# Shaping a nanobody against an acyl-CoA thioester hydrolase

We start with a 113-residue nanobody modelled against the β-strands of its target, an acyl-CoA thioester hydrolase from Streptomyces. Every structure and every shift in binding here is computed, not measured.

Target: MRVRVPFSDVDMHGHVHNGVYFSYVETALNTFLREAGLSGSFDPQRNDVVYHVRRTEFVYHSPAGFEDLLDVTPHVSRVGTKSLTFAAAVTRAEDGRPVADAEVVWVCVDRRSGRTTPVPGPTRAALASAAAERLAPAPEDG

Starting design: QVQLQESGGGLVQAGGSLRLSCAASGNIYRILRMGWYRQAPGKEREFVAAIIYTGTASYADSVKGRFTISRDNAKNTVYLQMNSLKPEDTAVYYCASFMLKYWGQGTQVTVSS

Predicted starting complex, target first:
Amino acid sequence: MRVRVPFSDVDMHGHVHNGVYFSYVETALNTFLREAGLSGSFDPQRNDVVYHVRRTEFVYHSPAGFEDLLDVTPHVSRVGTKSLTFAAAVTRAEDGRPVADAEVVWVCVDRRSGRTTPVPGPTRAALASAAAERLAPAPEDG
Amino acid sequence: QVQLQESGGGLVQAGGSLRLSCAASGNIYRILRMGWYRQAPGKEREFVAAIIYTGTASYADSVKGRFTISRDNAKNTVYLQMNSLKPEDTAVYYCASFMLKYWGQGTQVTVSS
């Protein structure tokens, strides 16, 4: 996903406010899931489970400013039993320079009980397939 | 647990070449970005090069045109080909994972004049 930094996203230092990167990452994740055909699996109105953000971490490498072009590249980092971990790299489109790294953990929750619950099997399989269509993971050699 | 192991450092004359390797092992996520950093004595650690899993690479200005980062996703290994080495390239070179979460122990590169 490519973003041109709008005027409203910069703070008094002339840089993208740190919290705005969270919105870029969420938009990129939602775009990734839509393009993989998975929007329905994550629609809280159509499923017995919902996903809540449990944790978000950011590492900031360099600032971005008004009108900069940023590439937000999402990745499925881990499919756990009851959680999903996504990663996203934010880079300058011009030269690939790192701007921010993000890790986002979603926890799978039963919509009725509010308790954590295993990620549904079809969702797990579909995420594994979508991740494999990027760069092939290296075989584990040990 | 991810473990990062650098190799390929050593002593080389100015104008020479070295190839650094960084092998990742353990509980591997698909590592989104791997990078090389270096620290000379008395200086802060600085960015050298990074590569994301799509193959997009970025370089510090001081090494552009001389260094090339690459990755072998089948081996979970990242390489830094260092050509036209200068005495100012002398440093401990560290491999770092995405989020700067895991670091290798470092490998010494010494460039003699």

Numbering is sequential along each chain and follows no antibody scheme. Binder L32 and F98 rest on the target's alanine stretch, A87 to A89, while binder M99 spans two strands, at target E57 to V59 and D101 to E103. Binder R33 and K101 form salt bridges with target D101 and E103, respectively, and binder Y53 sits between a strand and a helix. This is our first working design.

## Y29→V and R33→H

Should we worry that Y29→V with R33→H might wreck binding?

Prediction: Yes, binding is expected to worsen sharply.

In CDR1, Y29 leans on target S77, while R33 pairs with target D101, hydrogen-bonds to H61 and lies against P98. The candidate has no reliable placement and is dropped. A shorter, mostly neutral histidine may fail to keep the salt bridge, but either change could be responsible.

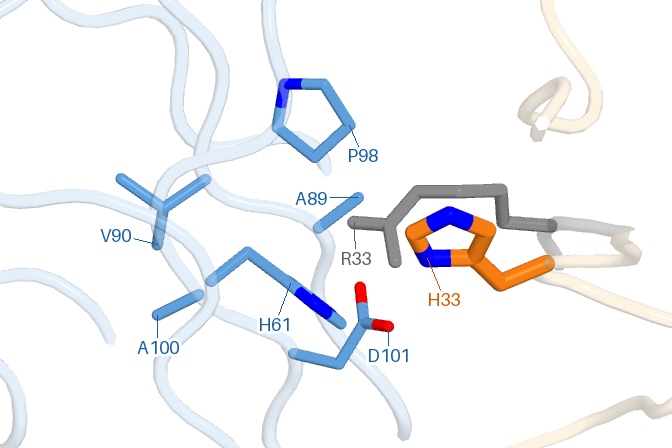
R33→H near target H61, P98 and D101, with the old side chain gray, the new one orange and target residues blue. These views use one predicted model apiece and draw its polar contacts as dashes; the discussion ignores those that don't recur across predictions.

## R33→S

Would R33→S make the nanobody bind any differently from the working design?

Prediction: Yes, it is computed to bind far more weakly.

Serine is small and uncharged, so it probably cannot replace arginine's reach to target D101 and H61. No dependable binding mode emerges, and we keep R33.

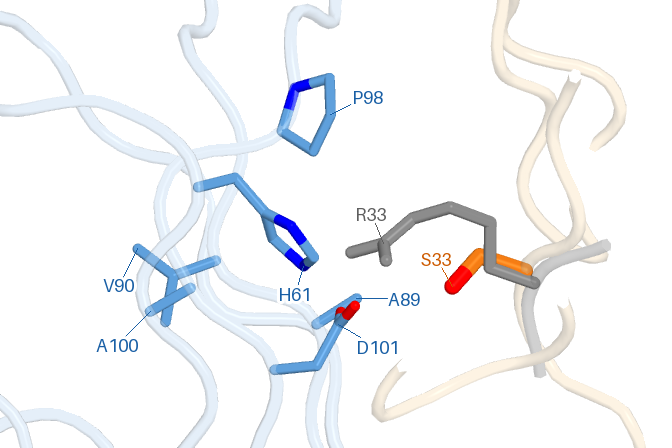
R33→S beside target H61, P98 and D101.

## R33→Y

How does the R33→Y candidate bind compared with the working design?

Prediction: Its modelled binding is much weaker.

Tyrosine offers bulk and a hydrogen-bonding group, yet the complex becomes uncertain. This suggests that size cannot substitute for a long, positive side chain facing target D101. R33 stays.

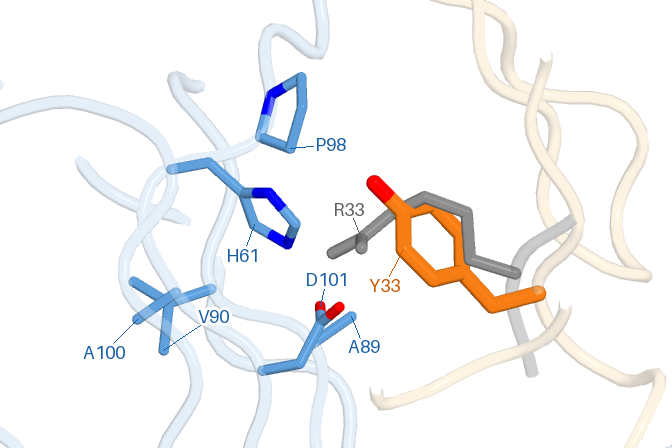
R33→Y with target H61, P98 and D101.

## R30→G

If we swap in R30→G, does the binder hold on any differently?

Prediction: Yes, it is expected to hold on better.

R30 in CDR1 touches target P137, whereas glycine makes no lasting contact in this candidate. The contacts do not explain the gain, though a more flexible backbone may help the loop settle. G30 joins the working design.

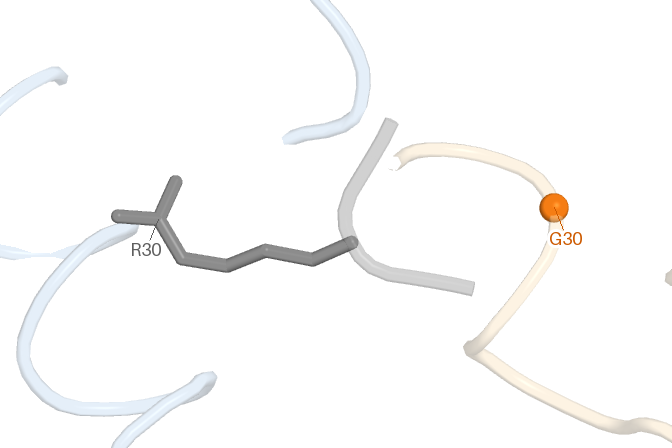
R30→G, with the old binder laid onto the new pose and no target residue close enough to draw.

## I28→T and M99→L

Could I28→T with M99→L cost the binder some grip?

Prediction: Yes, the modelled grip loosens.

I28 in CDR1 grazes target L135, while threonine finds no steady partner. In CDR3, leucine keeps methionine's backbone hydrogen bond to target D101 and reaches E103, but gives up E57 and F58. Either change might account for the decline, and neither is kept.

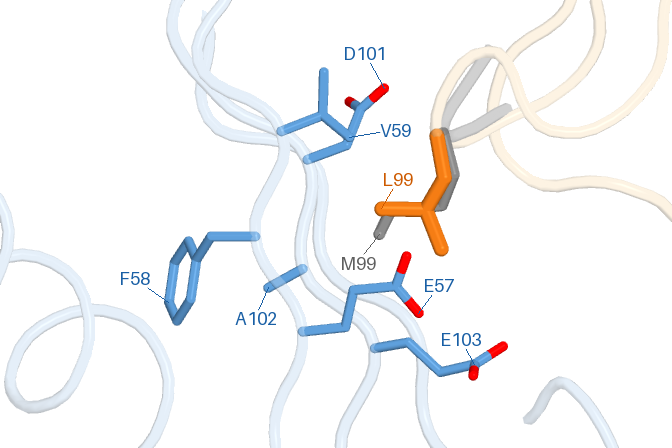
M99→L against target E57 to V59 and D101 to E103.

## F98→R

Is there reason to fear that F98→R might spoil binding?

Prediction: Yes, binding is computed to deteriorate greatly.

F98 in CDR3 covers target A87 to A89, D101 and A102. Although D101 is acidic, this patch is mostly alanine and may accommodate a long, charged side chain poorly. The candidate cannot be placed reliably, so F98 remains.

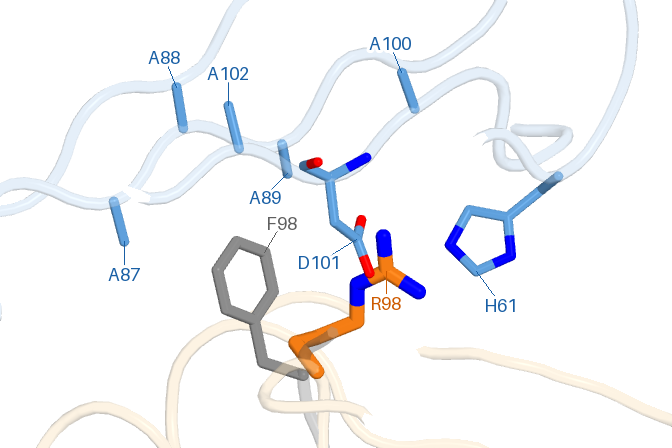
F98→R laid onto the earlier design's pose, near target A87 to A89, D101 and A102.

## F98→I

Would F98→I alter how strongly the nanobody binds?

Prediction: Yes, it is expected to bind far more weakly.

Isoleucine is nonpolar too, but no convincing complex results. Its branched shape may be a poor substitute for a flat ring on the target's alanines. The working design stands.

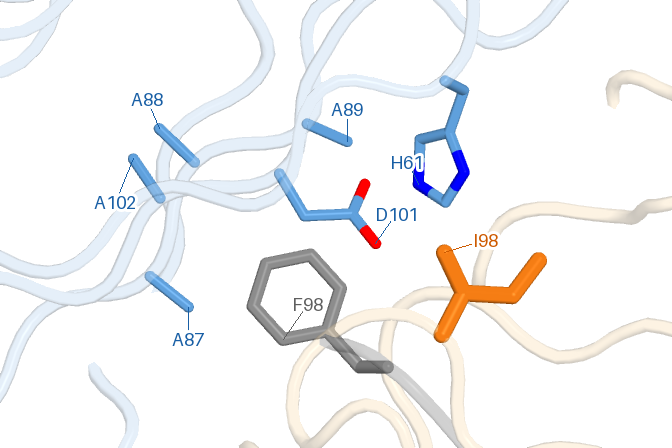
F98→I laid onto the earlier design's pose, beside target A87 to A89, D101 and A102.

## I31→V and L100→I

How does a candidate with I31→V and L100→I compare with the working design?

Prediction: Its computed binding is much weaker.

I31 in CDR1 has no regular target partner, and L100 in CDR3 rests on target V59 and H61. These conservative changes leave the placement uncertain, for reasons the contacts do not reveal. We discard both.

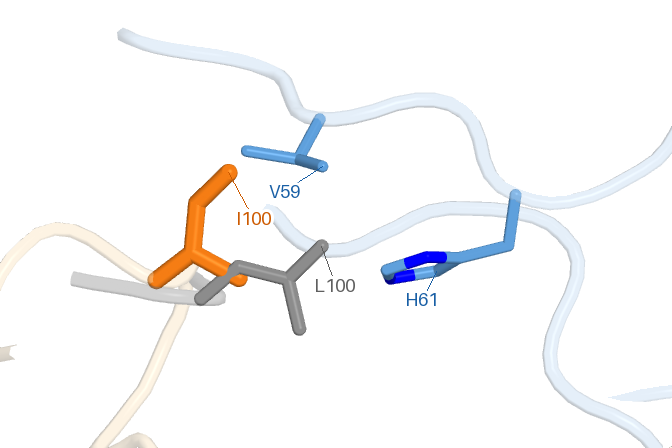
L100→I next to target V59 and H61.

## S58→W and F98→D

If we bring in S58→W and F98→D, does the binder hold on differently?

Prediction: Yes, it is modelled to hold on far better.

S58 in CDR2 touches target G96 and hydrogen-bonds to the backbone of R97. Tryptophan instead spreads across D95, R97 and P98 of that loop. Aspartate at binder position 98 leaves the alanine patch and only brushes target S77.

Elsewhere, binder N27 gains a hydrogen bond to the target's S77 backbone, and binder Y29 reaches target V76 and A128. Binder M99 loses its hydrogen bond to target D101, and binder L100 leaves target H61. Tryptophan's broad ring is a plausible source of the gain, but neither change is tested alone. Both go forward.

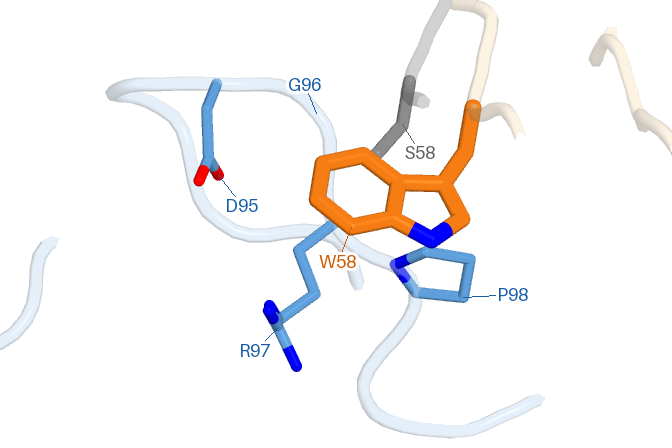
S58→W at the target loop from D95 to P98.

## M99→L

Could M99→L alone cost the binder any grip?

Prediction: Yes, the grip is expected to loosen.

Leucine keeps methionine's target partners, E57 to V59, D101 and A102, and adds E103. Hydrogen bonding to the target's S77 backbone passes from binder N27 to Y29. These contacts do not explain the decline, though flexible, unbranched methionine may fit the strands more comfortably. We retain M99.

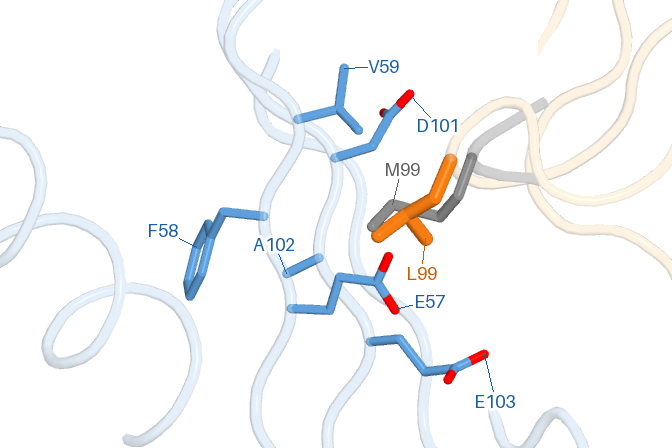
M99→L across target E57 to V59 and D101 to E103.

## R33→Q

Should we be concerned that R33→Q might ruin binding?

Prediction: Yes, computed binding becomes far worse.

R33 still lies against target P98 and pairs with D101. Glutamine is polar but neutral, and the candidate finds no trustworthy placement. Taken with serine and tyrosine, this points to a need for arginine's charge and reach, so R33 stays.

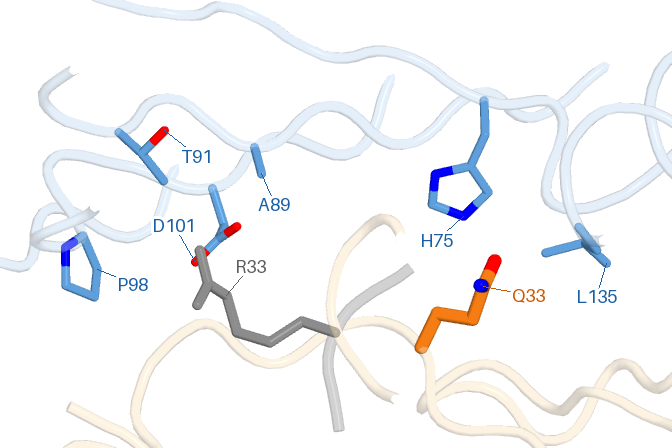
R33→Q near target A89, T91, P98 and D101.

## G30→K and Y53→N

Would G30→K with Y53→N make any difference to binding?

Prediction: Yes, the candidate is expected to bind much more weakly.

Binder G30 now hydrogen-bonds through its backbone to target H75. Y53 in CDR2 lies against target T73, H75 and R134, hydrogen-bonding to R134 and the P74 backbone. Lysine may restrict the loop, and asparagine lacks the ring's reach, but we cannot separate their effects. The complex is uncertain, and both are dropped.

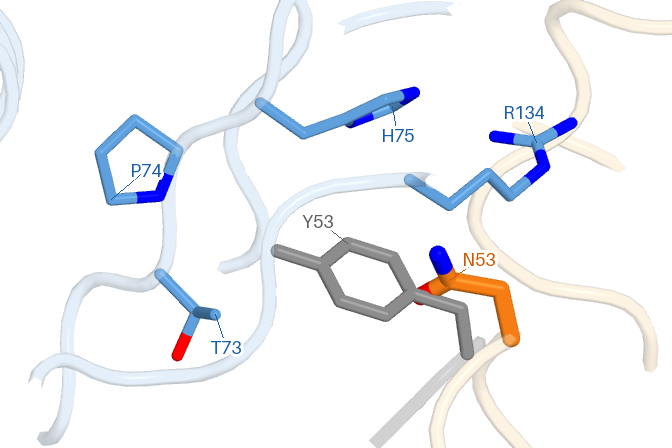
Y53→N among target T73, P74, H75 and R134.

## A50→S and D98→F

How does binding with A50→S and D98→F compare with that of the working design?

Prediction: It is computed to be tighter.

In CDR2, serine lightly touches target P98, where alanine has no steady contact. Phenylalanine trades aspartate's glancing contact with target S77 for a seat on A87, D101 and A102, and binder M99 gains target E103. Covering nonpolar surface and removing a negative charge near target acids could both help, though serine may contribute too. We keep both changes.

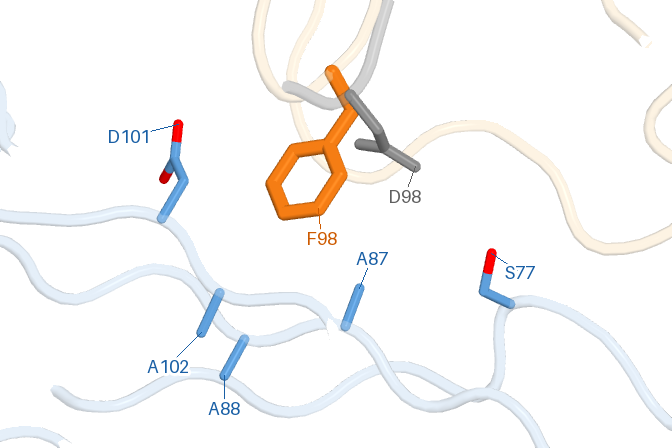
D98→F near target S77, A87, D101 and A102.

## L32→S and K101→R

If we swap in L32→S and K101→R, does the binder's hold change?

Prediction: Yes, its modelled hold weakens.

L32 in CDR1 covers target H75 and A87 to A89, which serine merely skims. In CDR3, arginine keeps lysine's salt bridges to target E57 and E103 but approaches the positive R55. Binder I52 and F98 gain contacts, while binder Y29 loses a hydrogen bond to target H75 and binder M99 leaves target E103. Thinner packing or charge repulsion could be responsible, and neither change is kept.

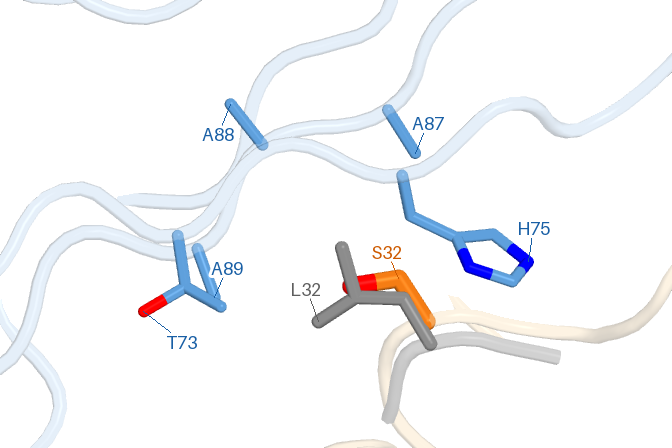
L32→S facing target H75 and A87 to A89.

## F98→L

Could F98→L take away some of the binder's grip?

Prediction: Yes, the computed grip loosens.

Leucine still touches target D101 but loses A87 and A102. The smaller side chain seems to cover this patch less well than the ring, so F98 stays.

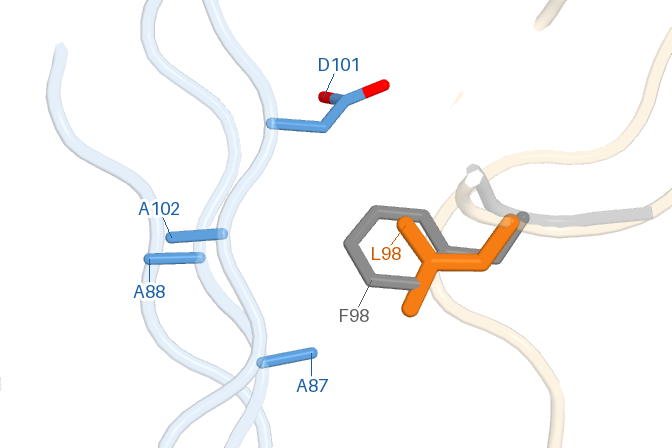
F98→L beside target A87, A88, D101 and A102.

## The resulting design

The best design carries R30→G, A50→S and S58→W, with position 98 back at phenylalanine. It is predicted to bind far better than the start, through a confidently modelled interface.

Final design: QVQLQESGGGLVQAGGSLRLSCAASGNIYGILRMGWYRQAPGKEREFVASIIYTGTAWYADSVKGRFTISRDNAKNTVYLQMNSLKPEDTAVYYCASFMLKYWGQGTQVTVSS

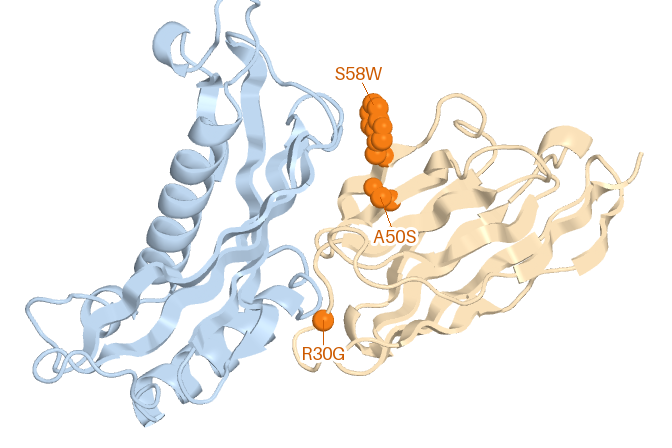
The whole final complex, with the target pale blue, the binder pale orange and side chains that differ from the start as orange spheres.

## What this target wants from a binder

The predictions favor nonpolar cover over the target's strands, with positive partners for its acids. Single changes give the clearest support to binder R33 opposite target D101, flexible M99 across the strands, and aromatic F98 on the alanine patch. That ring is preferred but not indispensable, since aspartate is tolerated alongside binder W58. Glycine is also favored over arginine at binder position 30.

Paired changes give more tentative support to the binder's broad W58 on the target's D95 to P98 loop, with small S50 nearby. The same holds for nonpolar L32 on the alanines, aromatic Y53 by target H75 and R134, and positive K101 facing target E57 and E103.

The predictions argue against neutral replacements at binder position 33, leucine at 99, and arginine, isoleucine or leucine at 98. On this surface, shape appears to matter even when a change preserves the chemistry.